# Reshaping a minibinder for a host attachment protein

The target is a host attachment protein from Hyphomicrobiaceae, possibly just one domain of it: MKVDRTWILIADGSRARVLESHGPGSELVPVEDMSLTMELPPNRELETDRPGRSLESANPTRHAIESRTDPHRELKRKLAREIADKLEHCLRDRRFDHLAIVAPPGALGDLREALSKSLQAKVTAELAKDLVKIPQNDLPAHLAPIWGPSRSARG

The starting design is an 89-residue minibinder: QSHYTEKGQYSVEINGKKATYWVFENENGDSYINIYIPEDGEMIQLDVEGTTVELYRYKNDDELYDEFEVDEDATPEEIVEKAKEYIEQ

Predicted structure:
Amino acid sequence: MKVDRTWILIADGSRARVLESHGPGSELVPVEDMSLTMELPPNRELETDRPGRSLESANPTRHAIESRTDPHRELKRKLAREIADKLEHCLRDRRFDHLAIVAPPGALGDLREALSKSLQAKVTAELAKDLVKIPQNDLPAHLAPIWGPSRSARG
Amino acid sequence: QSHYTEKGQYSVEINGKKATYWVFENENGDSYINIYIPEDGEMIQLDVEGTTVELYRYKNDDELYDEFEVDEDATPEEIVEKAKEYIEQ
Repeated sequence: MKVDRTWILIADGSRARVLESHGPGSELVPVEDMSLTMELPPNRELETDRPGRSLESANPTRHAIESRTDPHRELKRKLAREIADKLEHCLRDRRFDHLAIVAPPGALGDLREALSKSLQAKVTAELAKDLVKIPQNDLPAHLAPIWGPSRSARG
Repeated sequence: QSHYTEKGQYSVEINGKKATYWVFENENGDSYINIYIPEDGEMIQLDVEGTTVELYRYKNDDELYDEFEVDEDATPEEIVEKAKEYIEQ
């Protein structure tokens, strides 16, 4: 009798939660101490030190096409590091055997940068989707692609 | 490690219920197919190696196993259609 514990991290740039699964078709059980939320302030708070906002609108063409920087970038990286730190602690406590990472591309990249080599070695799947808002009852259909072949990885 | 690449996502009907399946292949020609039936909460994996298909059914921590043979040139659709004979019993 062997039960592999897969932790499925579902995150975006501001929230993360972890579900535990014992394999394809098993129920998804929340890992209650692995829920993180970071409050992202409105863009105006990040821009309160900007003088002369009206001066930037003097060049409409430049104004319309140049703002591609995410003002929450460092906060999102910080969340990824907090997730990685909590996962590292849980790995040391031997709470899971495999890790699946489900996040939009930017958050997925941040997590890859933050995860230790030991954690990366546990990653069996990555899914570049934002599933944070998906109700738990609907998650199995979205998560079906994370499962590798039964004969190889679960042995 | 796994070098499998998702080759497609498809719809199928099993026991009169809608299901979705995903096809994965590696560079050696090995493949597997994940099938999910939302109405039943059932996950099925088909591990394809040559002409032998291993069928795993997963529901509520239960794992059921079967296997069957397919033609050497069977398509993923043909493999799934034959798998239905074992699922719909």

The binder lays the face of a β-sheet against the target's short helical stretch at Pro140 to Pro145, the tail running on from Trp147, and a separate loop around Pro24. Every structure and every effect on binding here comes from computation, with no experiment behind it. Each mutant is compared with the working design, the best one so far.

## 1. Tyrosine 36 to valine

The binder's Tyr36 rests on the target's Pro140 and Ala141. Does valine weaken predicted binding?

Yes, it does, and the mutant has no reliable pose. Valine probably lacks the reach to cover this end of the helix.

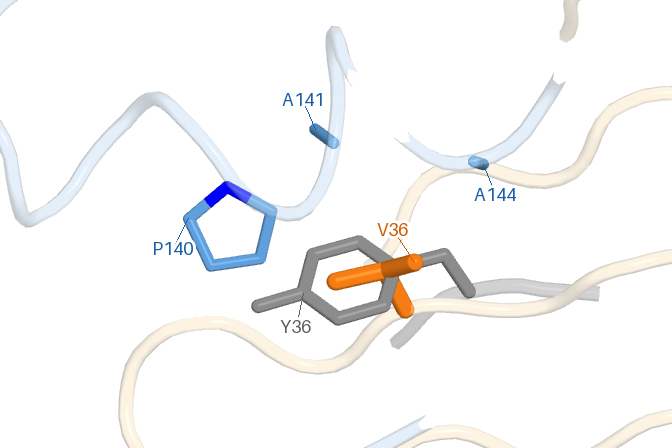
Tyrosine 36 to valine near Pro140, Ala141 and Ala144, with the old side chain gray, the new one orange and target residues blue. Throughout, dashed lines are the polar contacts of just the one model drawn; the text follows the consensus of the predictions, so the two can differ.

## 2. Tryptophan 22 to arginine

The binder's Trp22 lies against the target's Ala144 and Pro145. After a swap to arginine, does predicted binding go down?

Yes, a long way, and the binder's placement becomes uncertain. A flexible, charged side chain is likely a poor cover for this nonpolar patch.

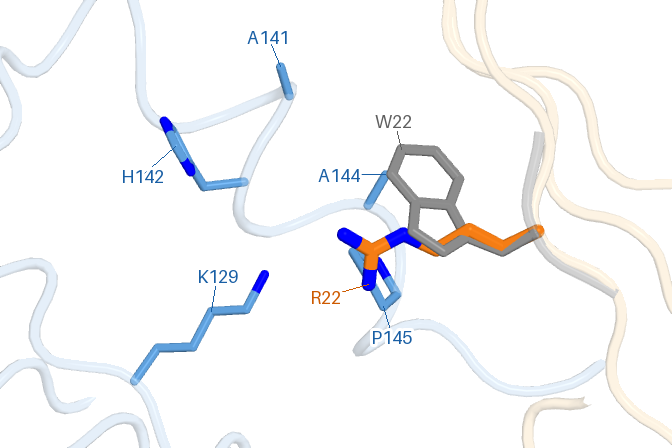
Tryptophan 22 to arginine, overlaid on the earlier pose near Ala144 and Pro145.

## 3. Methionine 43 and tyrosine 56 to asparagine

The binder's Met43 nestles against the target's Pro24, Ala144 and Trp147, while its Tyr56 meets Ser150. How does asparagine at both positions alter recognition?

Predicted recognition worsens sharply, with no convincing pose. Both side chains become smaller and more polar, and either swap could be responsible.

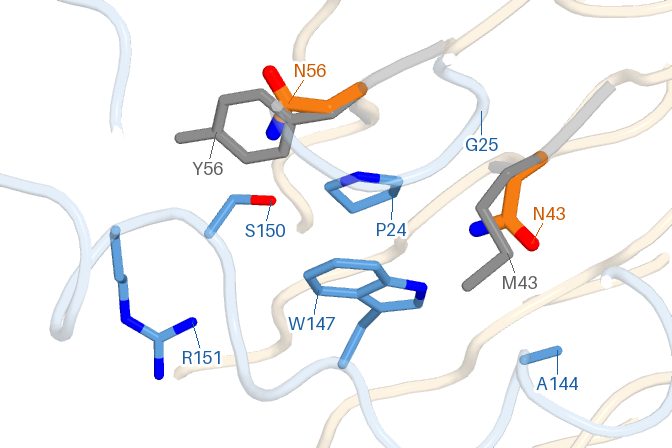
Asparagines at 43 and 56, overlaid on the earlier pose near Pro24, Trp147 and Ser150.

## 4. Histidine 3 to lysine

The binder's His3 sits in a loop, without lasting target contact. Would a lysine mutant be expected to bind more weakly or more strongly?

More strongly, by the prediction, so Lys3 enters the working design. It makes no lasting contact either, which leaves the gain unexplained.

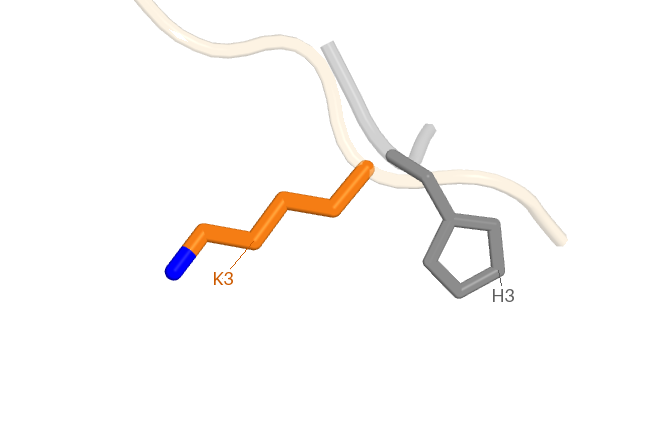
Histidine 3 to lysine, with no target residue close enough to draw.

## 5. Tyrosine 58 to methionine

The binder's Tyr58 leans on the target's Pro24 and hydrogen-bonds to Ser150. Does methionine weaken predicted binding?

Yes, severely, and no dependable pose emerges. Tyrosine's ring and hydroxyl seem to bridge the target's loop and tail in a way methionine cannot.

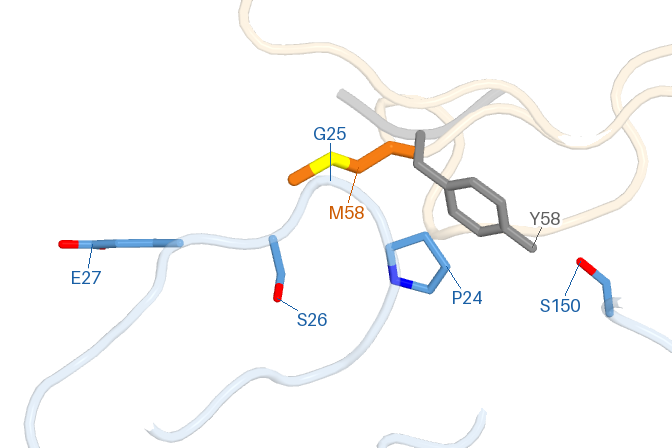
Tyrosine 58 to methionine, overlaid on the earlier pose near Pro24 and Ser150.

## 6. Glutamate 6 to arginine, methionine 43 to phenylalanine

The binder's Glu6 has no regular target contact, while its Met43 meets the target's Pro24, Ala144 and Trp147. After these swaps, does predicted binding go down?

No, it goes up, and both are kept. Arg6 stays clear of the target, Phe43 inherits methionine's partners, and the binder's Gln45 adds contacts with Pro149 and Ser150. A rigid ring may fill the nonpolar hollow better, though this mutant cannot divide the credit.

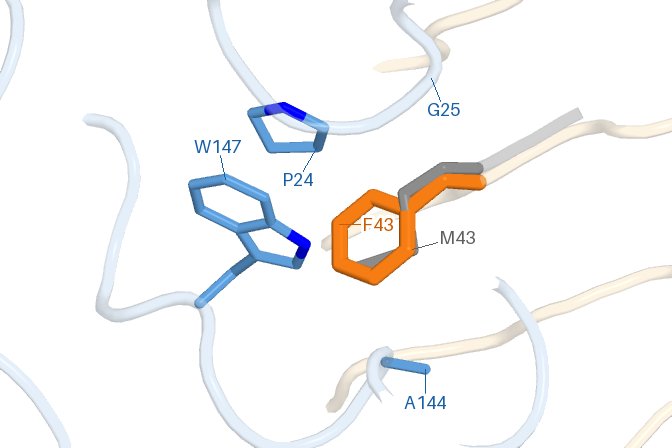
Methionine 43 to phenylalanine beside Pro24, Ala144 and Trp147.

## 7. Aspartate 47 to leucine

The binder's Asp47 touches the target's Pro149 and hydrogen-bonds to the backbone of Ser150 and Arg151. How does leucine alter recognition?

Predicted recognition improves, and Leu47 joins the working design. The hydrogen bonds vanish, but the Pro149 contact remains. Shedding water from a charged group is costly, so a nonpolar neighbour for proline may be the better bargain.

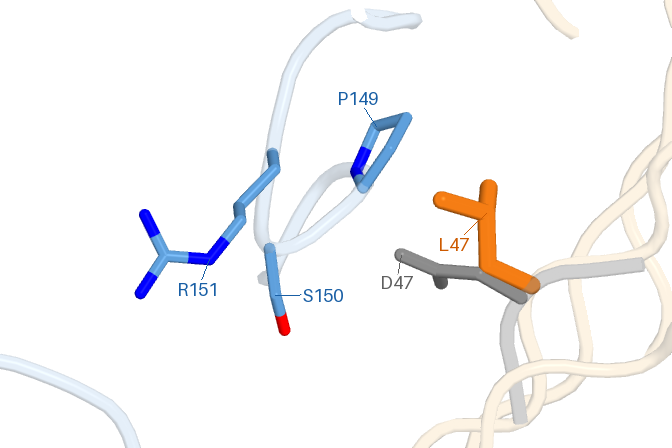
Aspartate 47 to leucine beside Pro149, Ser150 and Arg151.

## 8. Phenylalanine 24 to proline, tyrosine 58 to tryptophan

The binder's Phe24 covers the target's Pro145, and its Tyr58 links the target's Pro24 and Ser150. Would this mutant be expected to bind more weakly or more strongly?

Far more weakly, the prediction says, with no clear placement. Proline can disrupt a strand, and tryptophan is bulkier than tyrosine and lacks its hydroxyl. Either could do the damage.

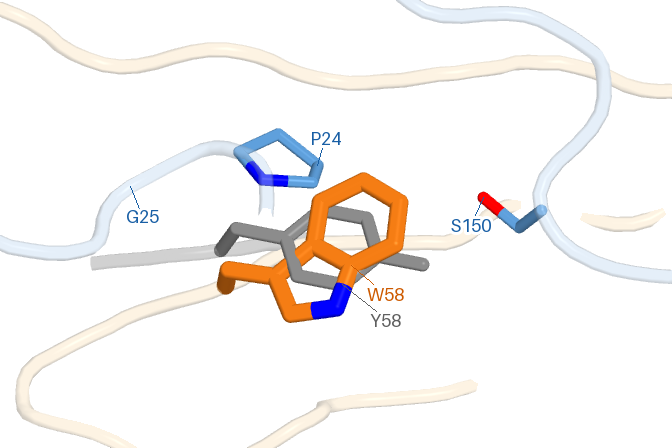
Tyrosine 58 to tryptophan, overlaid on the earlier pose near Pro24 and Ser150.

## 9. Arginine 6 to glutamate, tyrosine 56 to histidine

The binder's Arg6 has no settled target partner, and its Tyr56 rests on the target's Ser150. Do these swaps weaken predicted binding?

No, they strengthen it, and both carry forward, restoring the original Glu6. That residue grazes Pro145, while His56 brushes Ser150 and Arg151. The binder's Thr52 now meets Arg154, and its Glu54 touches and hydrogen-bonds to Ser152. The smaller ring may let the tail settle closer, but neither swap is tested alone.

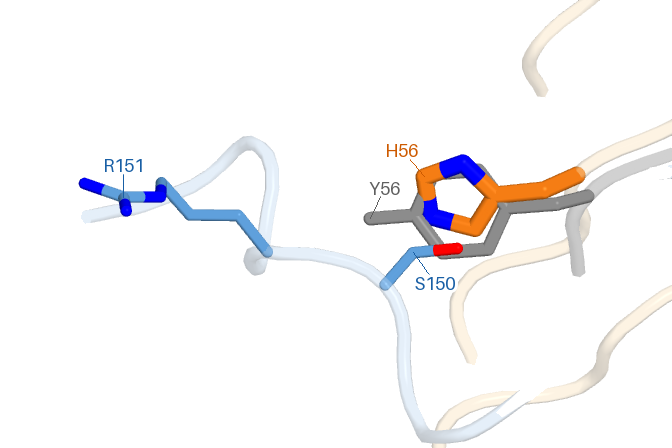
Tyrosine 56 to histidine near Ser150 and Arg151.

## 10. Glutamine 45 to serine

The binder's Gln45 touches the target's Pro149 and hydrogen-bonds to the Gly148 backbone and to Ser150, including its backbone. After a swap to serine, does predicted binding go down?

Yes, steeply, leaving no trustworthy pose. Serine is polar too, but probably too short to maintain this network.

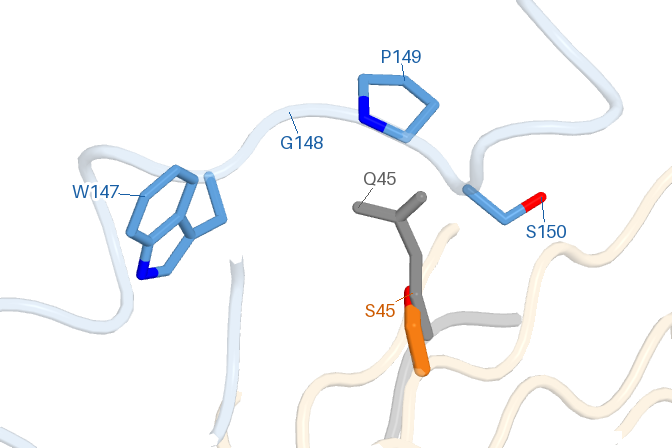
Glutamine 45 to serine near Gly148, Pro149 and Ser150.

## 11. Phenylalanine 43 to tyrosine

The binder's Phe43 sits against the target's Pro24, Ala144 and Trp147. How does tyrosine alter recognition?

Predicted recognition worsens. The ring keeps those partners, and contacts even appear elsewhere, such as the binder's Tyr36 with Ala144. The contacts don't explain the loss, though the hydroxyl may be unwelcome in nonpolar surroundings.

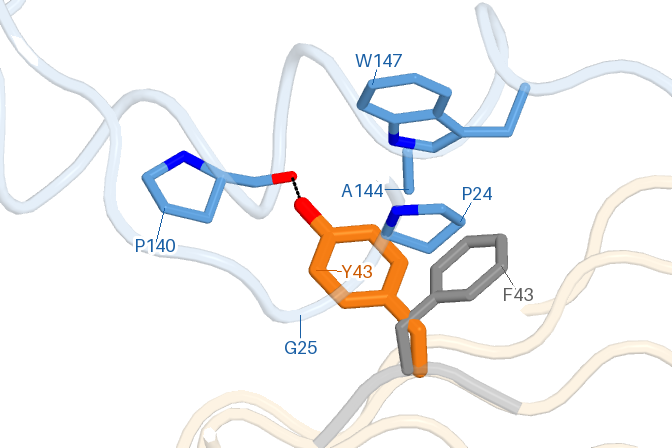
Phenylalanine 43 to tyrosine among Pro24, Ala144 and Trp147.

## 12. Phenylalanine 43 to histidine

The working design still has Phe43 against the target's Pro24, Ala144 and Trp147. Would a histidine mutant be expected to bind more weakly or more strongly?

Much more weakly, by the prediction, and its pose is uncertain. Together with tyrosine, this suggests that being aromatic is not enough: the hollow seems to prefer a side chain without polar groups.

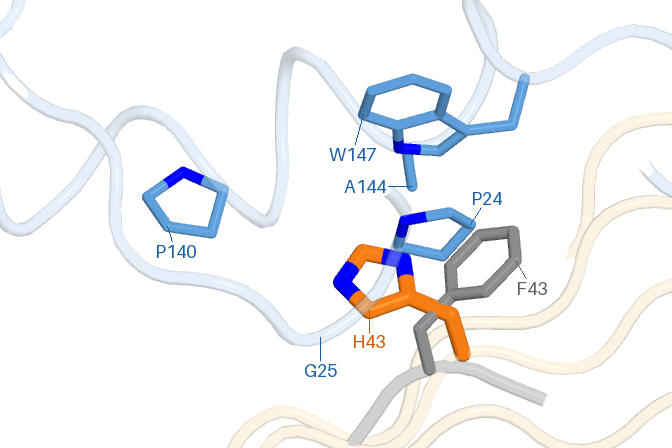
Phenylalanine 43 to histidine near Pro24, Ala144 and Trp147.

## 13. Tryptophan 22 to arginine, phenylalanine 43 to tyrosine

The binder's Trp22 covers the target's Ala144 and Pro145, and its Phe43 meets Pro24, Ala144 and Trp147. Does this pair of swaps weaken predicted binding?

Yes, greatly, with no reliable pose. Each was unfavourable alone, and both bring polar groups to the nonpolar surface around Ala144.

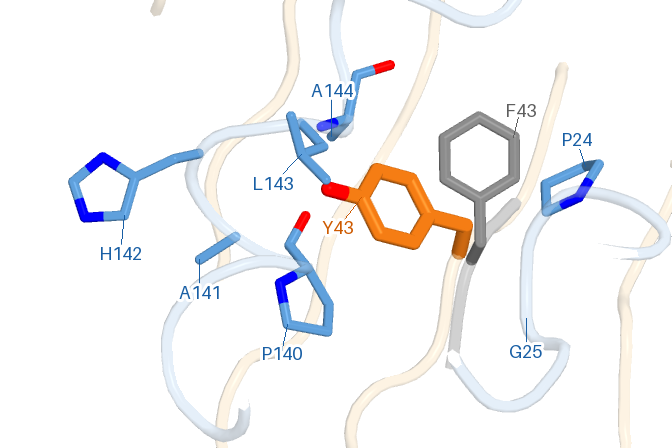
Phenylalanine 43 to tyrosine, overlaid on the earlier pose near Pro24, Pro140 and Ala144.

## 14. Asparagine 34 to methionine

The binder's Asn34 hydrogen-bonds to the target's backbone at Ala144 and Trp147. After a swap to methionine, does predicted binding go down?

Yes, by a lot. Met34 touches Trp147 but cannot replace the hydrogen bonds. The binder's Trp22 loses Pro145, and its Phe43 trades Trp147 for Pro140, suggesting that asparagine holds the interface in register.

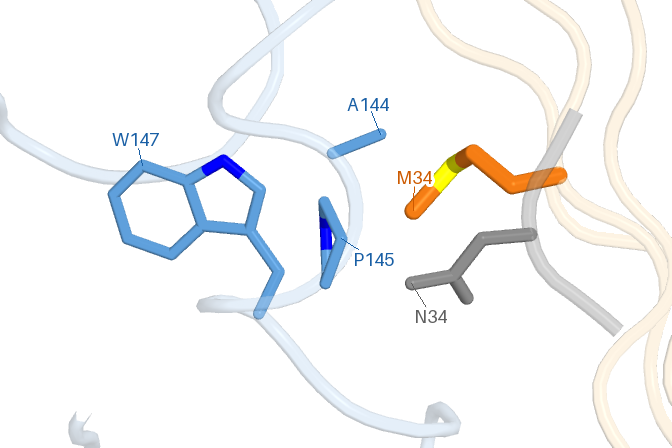
Asparagine 34 to methionine near Ala144, Pro145 and Trp147.

## 15. Phenylalanine 43 to leucine, tyrosine 58 to isoleucine

The binder's Phe43 and Tyr58 share the target's Pro24, with Phe43 also touching Ala144 and Trp147, and Tyr58 bonding to Ser150. How do these swaps alter recognition?

Predicted recognition worsens dramatically, and the placement is unresolved. Replacing Tyr58 was already costly on its own, so this says little about leucine at 43.

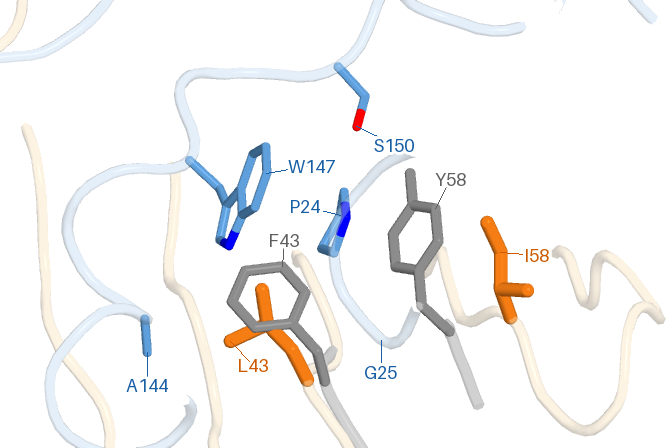
Leucine at 43 and isoleucine at 58, overlaid on the earlier pose near Pro24, Trp147 and Ser150.

## 16. Tyrosine 36 to valine

The binder's Tyr36 still rests on the target's Pro140 and Ala141. In the updated working design, would valine be expected to bind more weakly or more strongly?

Predicted binding is weaker again. This time there is a pose, with Val36 touching Ala141 and Ala144 but missing Pro140, which supports the idea that reach matters.

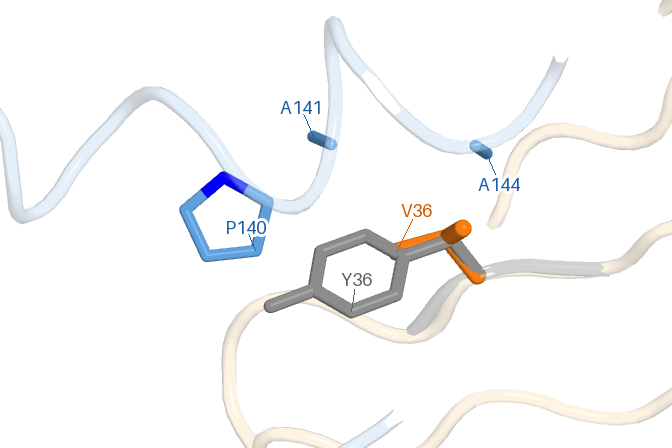
Tyrosine 36 to valine beside Pro140, Ala141 and Ala144.

## 17. Threonine 52 to serine, glutamate 67 to aspartate

The binder's Thr52 touches the target's Arg154, and its Glu67 forms a salt bridge with that same arginine. Does shortening both weaken predicted binding?

No, it looks about the same, and the working design stays as it is. Neither new residue keeps a steady target contact, so these exposed interactions probably contribute little.

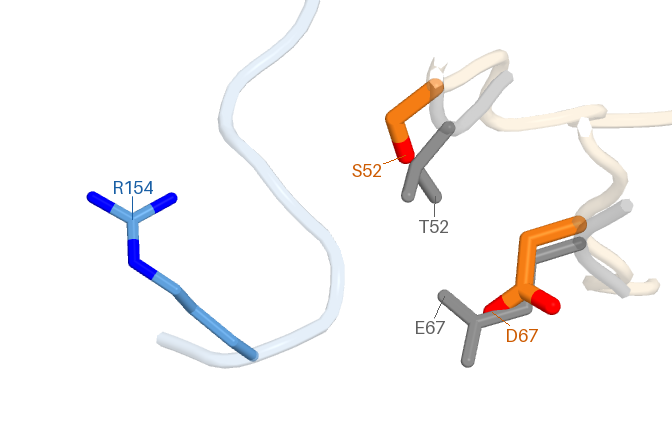
Threonine 52 to serine and glutamate 67 to aspartate near Arg154.

## 18. Asparagine 34 to tryptophan

The binder's Asn34 grips the target's backbone at Ala144 and Trp147 through hydrogen bonds. After a swap to tryptophan, does predicted binding go down?

Yes, drastically. Trp34 touches Pro24, Ala144 and Trp147, but the hydrogen bonds are gone. As with methionine, the binder's Trp22 loses Pro145 and its Phe43 loses Trp147. Its Asn60 also gives up a backbone bond to Gly25. Extra bulk apparently cannot replace a well-placed amide.

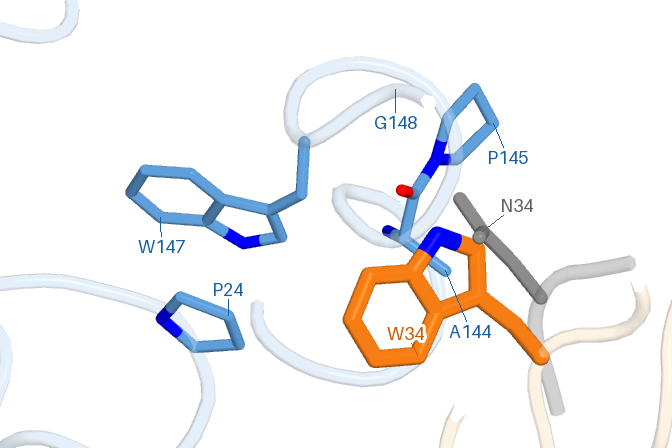
Asparagine 34 to tryptophan near Pro24, Ala144 and Trp147.

## What this target wants

The best design overall is mutant 9, with Lys3, Phe43, Leu47 and His56. It has a confidently modelled interface and is predicted to bind far better than the start.

Its sequence is: QSKYTEKGQYSVEINGKKATYWVFENENGDSYINIYIPEDGEFIQLLVEGTTVELHRYKNDDELYDEFEVDEDATPEEIVEKAKEYIEQ

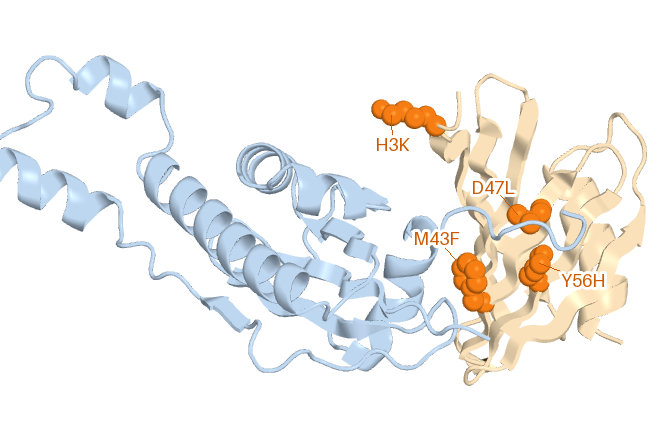
The final complex, with the target pale blue, the binder pale orange and side chains that differ from the start as orange spheres.

The predictions favor broad rings over the target's nonpolar surface: the binder's Trp22 on Ala144 and Pro145, Tyr36 on Pro140 and Ala141, and Phe43 among Pro24, Ala144 and Trp147. Beside Pro149, they prefer leucine to aspartate at binder position 47.

They also favor precisely placed polar groups: the binder's Asn34 and Gln45 to hold the target's backbone, and Tyr58 to link Pro24 with Ser150. The contacts with the target's Arg154 look dispensable.

The swaps to avoid, by these predictions, put arginine at binder position 22 or polar rings at 43, shorten 36 or 45, replace Tyr58, or trade Asn34's hydrogen bonds for bulk.